Tuning a nanobody against a CheW-like protein

The target is a CheW-like domain-containing protein from Deinococci, possibly just one domain of it. Its site spans a helix, neighboring strands and nearby loops.

Target sequence: MDAIRGEATVAGRRGVLVADERVGLVWEAAVAVGEFKELVEHCGLGNLLEVSDSSGSYRAMARRWWVLPLGDEMLVRIALERVMAA

Starting nanobody: QVQLQESGGGLVQAGGSLRLSCAASGRTFGINLMGWYRQAPGKERELVATITDNGYADYADSVRGRFTIARDNAKNTVYLQMNSLNPEDTAVYYCNAFRAYEGTPGYDDYWGQGTQVTVSS

Structure prediction before any mutation:
């Protein structure tokens, strides 16, 4: 069962966490076209991401992502895998 | 595996116009964004304009209303029409092409060699 878990910040950007039954924890955000490249570079393979949600702050890595144009914004979905503190 | 070839730079009087071109060749499928950045001496490189593969453009506030970006997907070419130029626009202008892979969290970031734009007062 997919469920919205609530607001979460990843890489300093507001978005929503969704618990996807097939993929796990997914962060979704609509970002301005001019900010899209920086977000993708920050969240790239191997980078540790600071995640803040209602449970607090933790670190994660992107496992997969999907990018869709949405008018003047880009919808980014990132499957996150939580990583123990470094 | 993507090469970017810039053209159209040069010297122009304040108030004048220039049109920059950037042709992409190689493995161009899946490029999400093309755009222009600029770097003046002693300053950080800054975004000027970007355009998505479906034609949606965004601009830095300092150039909005004066510059227009356009993309010809059939030619894999992006253009920057620069009008009402002032000396503050003097910089090396770099073409950029950016591809975020679907699925795998990876990306490609390609840069041209730059073209000088000089606006004299």
């Amino acid at each position: 069962m997919d469920a919205i878990r609530g607001e979460a910040t990843v890489a300093g950007r507001r978005g929503v966490l969704v618990a996807d039954e097939r993929v796990g924890l997914v962060w979704e955000a609509a970002v301005a076209v001019g900010e899209f490249k920086e977000l993708v570079e920050h969240c790239g393979l191997g980078n540790l991401l600071e995640v803040s949600d209602s449970s607090g702050s933790y670190r994660a890595m992107a496992r997969r992502w999907w990018v869709l144009p949405l008018g003047d914004e880009m919808l980014v979905r990132i499957a996150l895998e939580r990583v123990m503190a470094a | 595996q993507v090469q970017l070839q810039e053209s159209g730079g040069g010297l122009v009087q304040a108030g004048g116009s220039l049109r920059l071109s950037c042709a992409a060749s190689g493995r161009t499928f899946g490029i999400n964004l093309m755009g222009w950045y600029r770097q003046a001496p002693g300053k950080e490189r800054e975004l000027v304009a970007t355009i998505t593969d479906n034609g949606y453009a965004d601009y830095a506030d300092s150039v909005r209303g004066r510059f227009t970006i356009a993309r010809d997907n059939a030619k894999n070419t992006v253009y920057l029409q620069m009008n009402s130029l002032n000396p503050e626009d003097t910089a090396v202008y770099y073409c950029n092409a950016f591809r975020a892979y679907e699925g795998t969290p990876g990306y490609d970031d390609y840069w041209g060699q730059g073209t000088q734009v000089t606006v004299s007062s």

All structures and binding outcomes here come from computation, and none has been measured. Residues are numbered sequentially along each chain, not by an antibody scheme. Each mutant is built on, and compared with, the best binder so far, called the reference.

1. Binder residues Y101 and T104, in CDR3, both hydrogen-bond to target W65 through their backbones. Is Y101F with T104I bad news for binding? Prediction: No, it is about neutral, and the reference stays. Both bonds persist, probably because neither needs the lost side-chain hydroxyls.

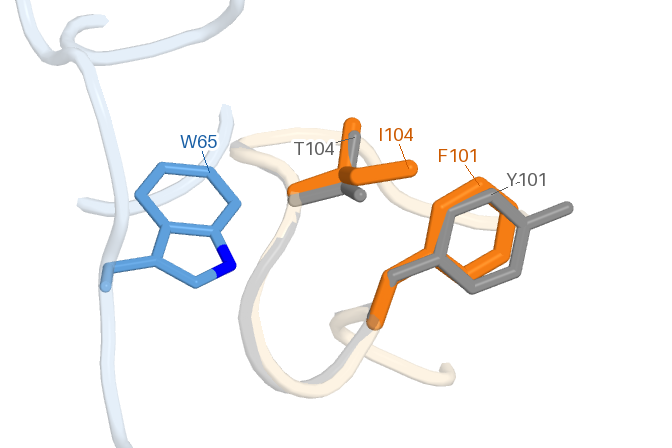
Y101F and T104I beside target W65, with old side chains gray, new ones orange and target residues blue. Only one of the repeated predictions is pictured each time, with dashes for its possible hydrogen bonds; the text follows the consensus of the predictions, so the two can differ.

2. The binder's L33, in CDR1, rests on target F36, and its Y56, in CDR2, on target G71 and D72. How would a mutant carrying L33V and Y56F fare? Prediction: Likely worse than the reference. No reliable pose emerges, so we cannot tell whether the shorter side chain or the missing hydroxyl matters.

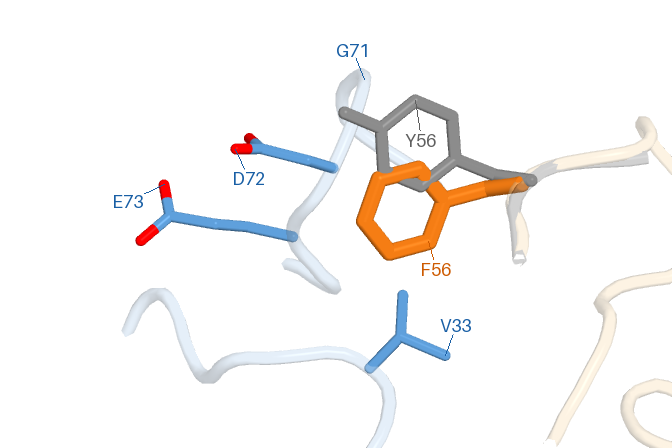
Y56F, laid onto the reference pose, near target V33, G71, D72 and E73.

3. Binder E102, in CDR3, only grazes target W65, W66 and V67. Would skipping E102Q mean missing a better binder? Prediction: Yes, it binds far better and becomes the reference. Q102 lies against target V67 and hydrogen-bonds to its backbone. The likely reason is that an amide can donate a hydrogen bond, which charged glutamate cannot, and is easier to withdraw from water.

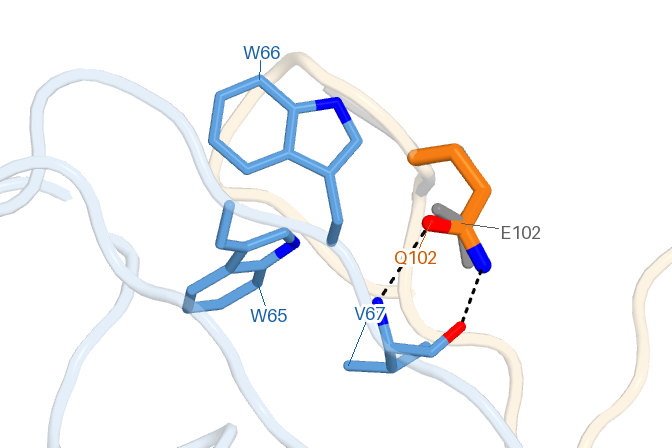
E102Q beside target W65, W66 and V67.

4. Binder Y56 meets target G71 and D72, while F98, in CDR3, covers F36, K37, V40 and E41 on the target helix. Does Y56H with F98L spell trouble? Prediction: Yes, binding suffers badly, and neither is kept. The mutant cannot be placed with confidence. Smaller side chains may cover too little surface, but either mutation could be responsible.

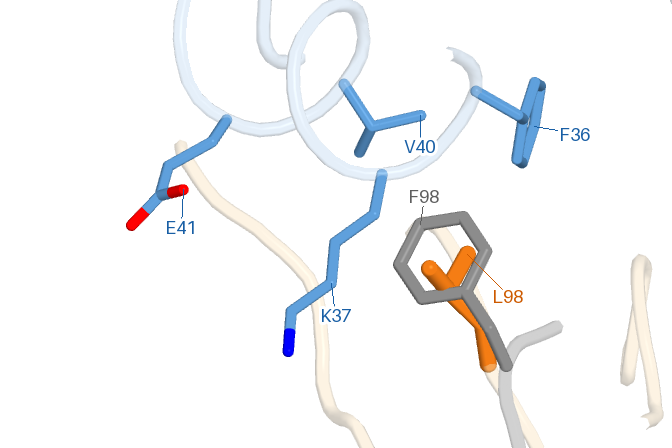
F98L beside target F36, K37, V40 and E41.

5. Binder N32, in CDR1, touches target F36, and binder Q102 bonds to the backbone of target V67. Were we to make N32V and Q102F, what would follow? Prediction: Much weaker binding, with no dependable pose. Phenylalanine cannot supply the amide's hydrogen bond, a plausible cost, though N32V may contribute.

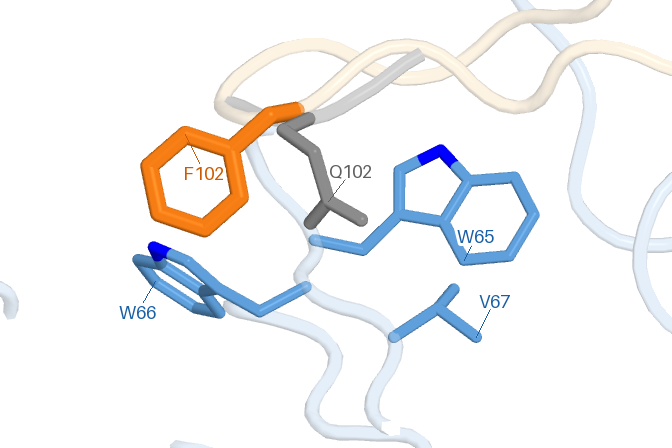
Q102F beside target W65, W66 and V67.

6. In CDR3, A100 touches target F36 and V40, and P105 lies on target A62, R63 and W65. Would dropping A100V with P105L from the panel lose us a better binder? Prediction: Yes, binding improves, and this becomes the reference. V100 also reaches target V67, and L105 adds target R64. Binder Q102 gains contact with target W66, binder Y107 with target G44, and binder T104 pairs backbones with target W65, although binder N32 leaves target F36. Larger hydrophobic side chains may fill the site better, but neither earns the credit alone.

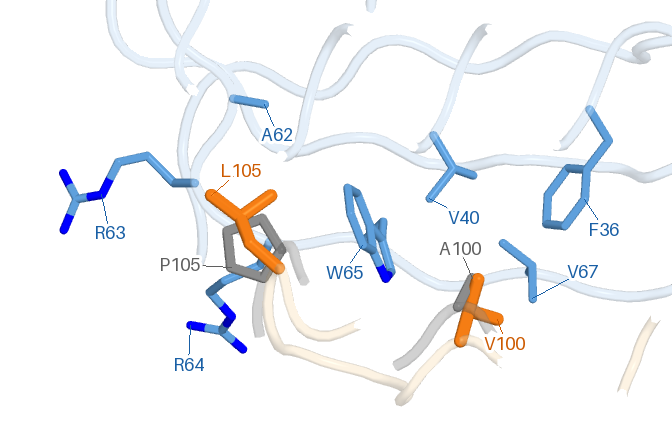
A100V and P105L among target F36, V40, A62 to W65, and V67.

7. Binder T104 holds target W65 through backbone hydrogen bonds. Is T104S bad news? Prediction: No, binding is about level, and the reference stands. Serine keeps those bonds, suggesting that threonine's methyl group is dispensable.

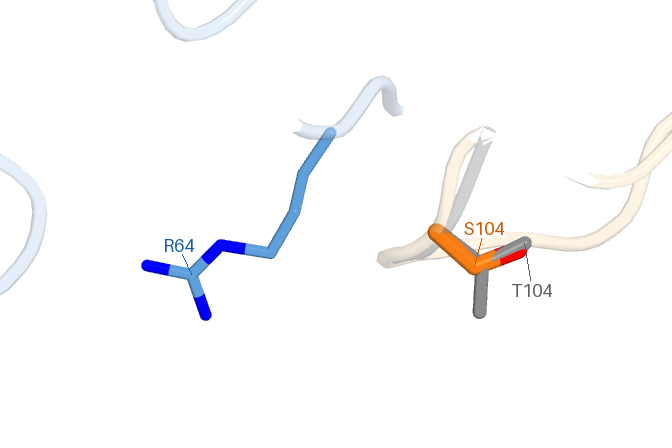
T104S beside target R64.

8. Binder D58, in CDR2, touches target V33 and G34, bonding to the latter's backbone, while binder F98 sits on the helix. How would D58G with F98L compare? Prediction: Likely far worse than the reference. There is no trustworthy pose to inspect. Both mutants containing F98L do poorly, which casts suspicion on it, but glycine also removes a hydrogen-bonding side chain.

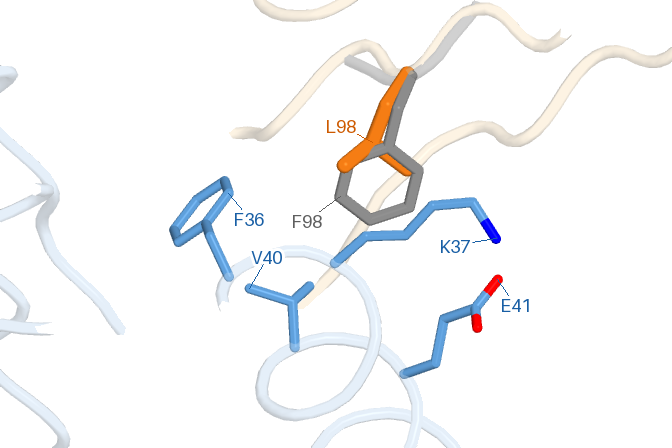
F98L, laid onto the reference pose, near target F36, K37, V40 and E41.

9. Binder L33 leans on target F36. Would passing over L33I mean missing an improvement? Prediction: No, binding declines, so leucine stays. Isoleucine touches both F36 and V33 of the target, while binder D58 loses its contact with target V33. Branching next to the backbone may fit poorly here, which would also agree with the mutant containing L33V.

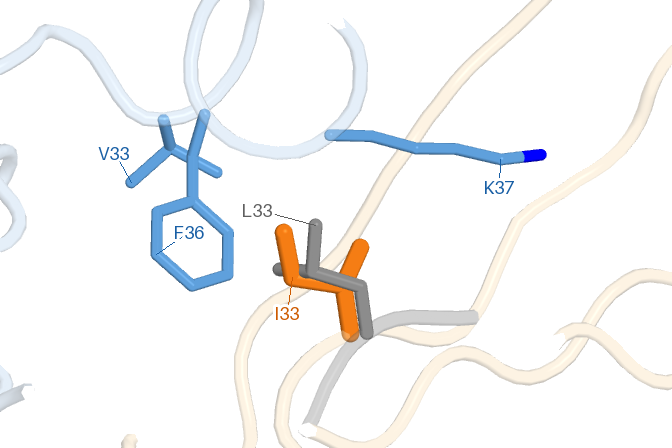
L33I beside target V33, F36 and K37.

10. Return to binder T104 and its backbone bonds to target W65. Does T104V hurt? Prediction: No, it is roughly neutral and is not adopted. Valine keeps a bond to W65 but loses the backbone pairing, and binder L105 trades target R64 for G44. The hydroxyl appears to matter little.

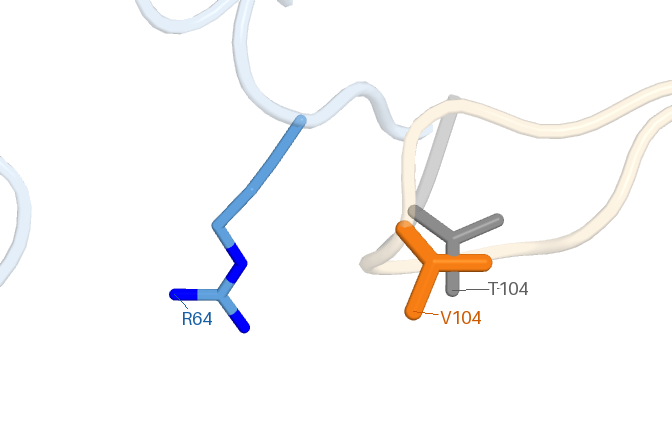
T104V beside target R64.

11. Binder L105 lies along target A62, R63, R64 and W65. How would L105W fare? Prediction: Likely worse than the reference. Tryptophan touches only target G44 and R63. Binder Q102 loses target W66, and binder T104 gives up a bond to target W65 as binder G106 gains one. The bulky ring probably unsettles the loop.

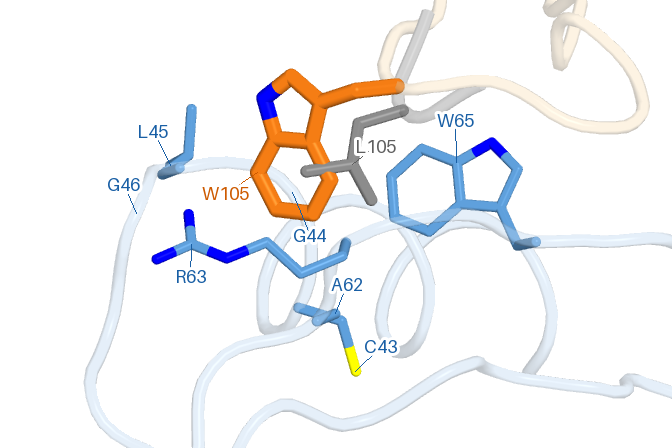
L105W among target C43 to G46, A62, R63 and W65.

12. In CDR3, N96 touches target K37, while Q102 meets target W66 and bonds to the backbone of target V67. Would omitting N96D with Q102R cost us a better binder? Prediction: No, binding falls steeply. Aspartate near lysine sounds attractive, but the pose is too uncertain to show any pairing. Arginine may fit badly where the amide sat, though the two effects cannot be separated.

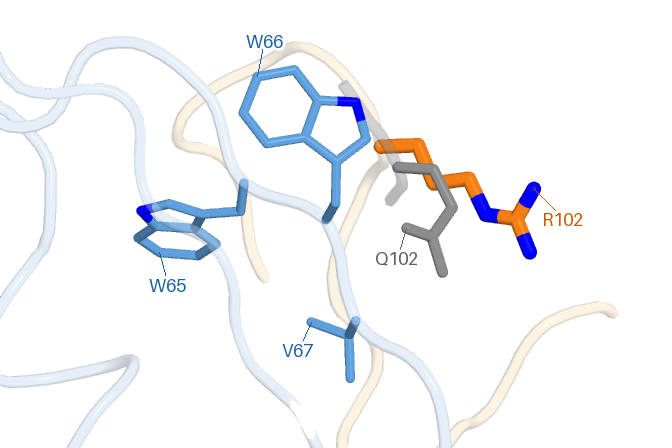
Q102R beside target W65, W66 and V67.

13. Binder L105 lines the target strand from A62 to W65, and D109, also in CDR3, forms a salt bridge with target K37 near the like-charged target E41. Is L105W with D109R bad news? Prediction: Yes, binding suffers greatly, and no convincing pose appears. L105W is already unfavorable alone, and putting a positive charge beside K37 plausibly adds to the damage.

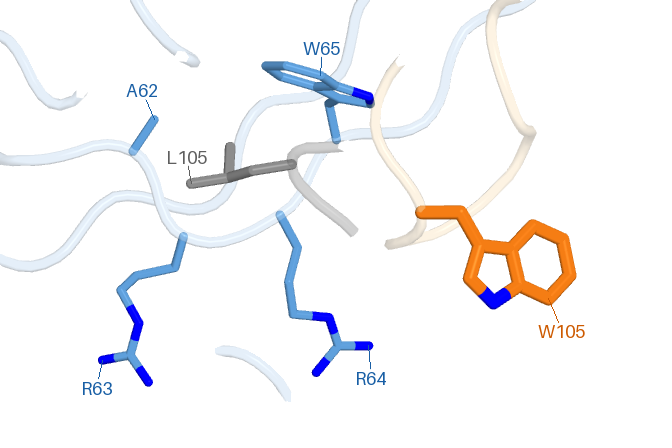
L105W, laid onto the reference pose, near target A62 to W65.

14. Binder T52, in CDR2, touches target V33. Were the binder to carry T52P, where would it stand? Prediction: Likely on par with the reference, which remains. Proline keeps the contact, binder N54 bonds to the backbone of target G71, and binder L105 swaps target R64 for G44. An extra hydrogen bond need not bring a net gain.

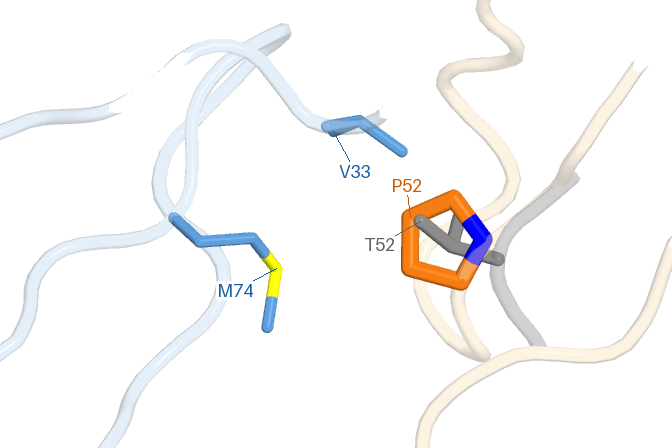
T52P beside target V33 and M74.

15. Binder F98 covers the target helix, and binder T104 bonds to target W65. Would leaving out F98W with T104M mean overlooking a better binder? Prediction: No, it binds far worse, with no settled pose. Since position 104 tolerates other changes, an oversized ring at 98 is the likelier cause, although methionine is untested alone.

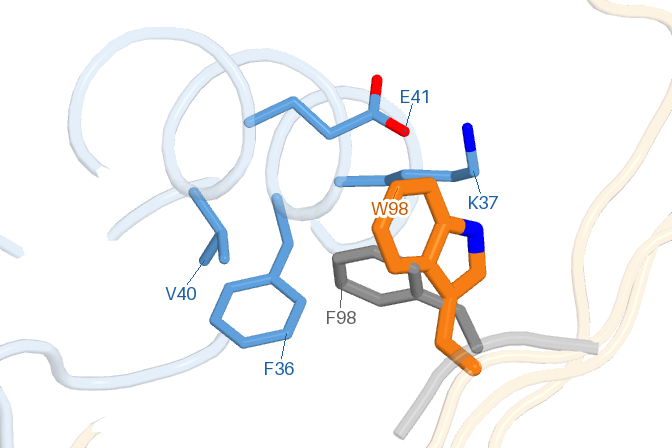
F98W, laid onto the reference pose, near target F36, K37, V40 and E41.

16. In CDR2, I51 has no lasting target contact, and N54 just brushes target P69. Does I51V with N54L harm binding? Prediction: No, binding rises, and this becomes the reference. V51 still has no steady partner, and L54 still only skims P69. Binder L105 gains target L45, while binder F98 and Y107 lose target E41 and G44, respectively. These contacts do not explain the gain.

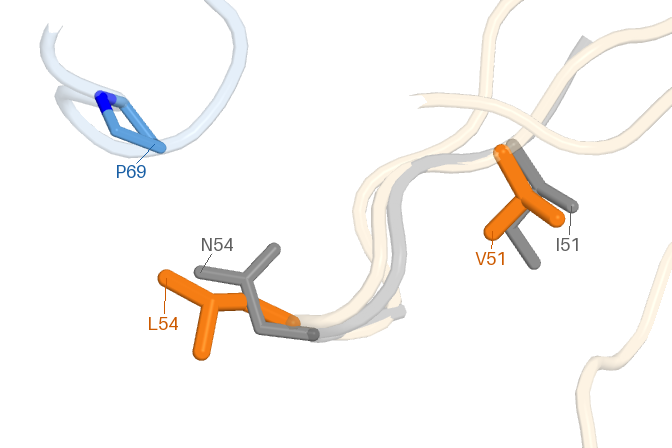
I51V and N54L with target P69.

17. Binder L105 now touches target L45 as well as A62 through W65. How would L105W fare in this setting? Prediction: Likely far worse than the reference, so leucine stays. Tryptophan meets target G44, R63 and W65 but loses L45, A62 and R64, while binder F98 regains target E41. Again, the rigid ring seems a poor match for this surface.

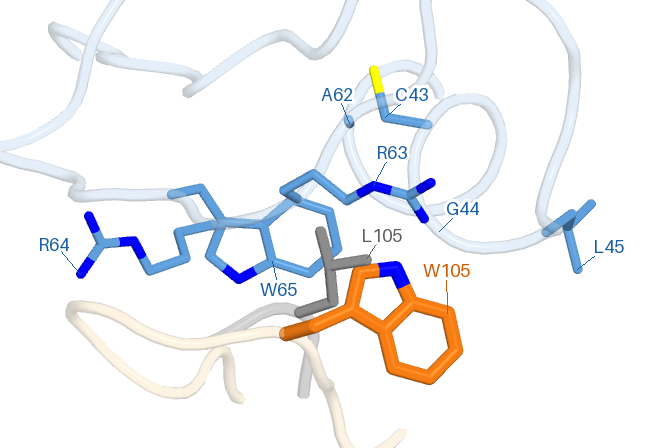
L105W among target C43 to L45 and A62 to W65.

The best design is mutant 16, which carries I51V, N54L, A100V, E102Q and P105L. It has a confidently modelled interface and is predicted to bind far better than the start.

Final sequence: QVQLQESGGGLVQAGGSLRLSCAASGRTFGINLMGWYRQAPGKERELVATVTDLGYADYADSVRGRFTIARDNAKNTVYLQMNSLNPEDTAVYYCNAFRVYQGTLGYDDYWGQGTQVTVSS

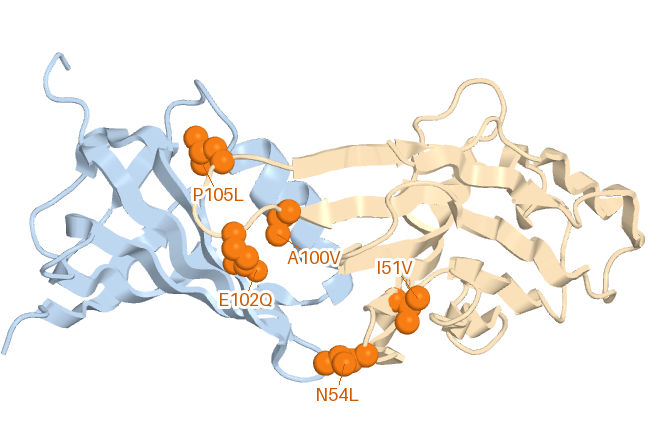
The final complex, with the target pale blue, the binder pale orange and side chains that differ from the start as orange spheres.

So what does this target want? The predictions favor a CDR3 that hydrogen-bonds through its backbone around target W65, with glutamine at 102 reaching the backbone of target V67, the only gain traced to a single mutation. They favor moderately sized hydrophobic side chains nearby, tested as a pair: valine at 100 between helix and strand, and leucine at 105 along the strand. Binder position 104 works through its backbone and accepts serine or valine. The binder's V51 and L54 help together, for unclear reasons.

Against the target helix, the predictions favor keeping the binder's L33 and F98 for packing, D58 for its bond to target G34, and D109 opposite target K37. Binder Y56 covers the target loop at G71 and D72. They argue against tryptophan at 105 and isoleucine at 33. Resizing F98, replacing Q102 with phenylalanine or arginine, and removing either aspartate also look risky, though that evidence comes only from paired mutations.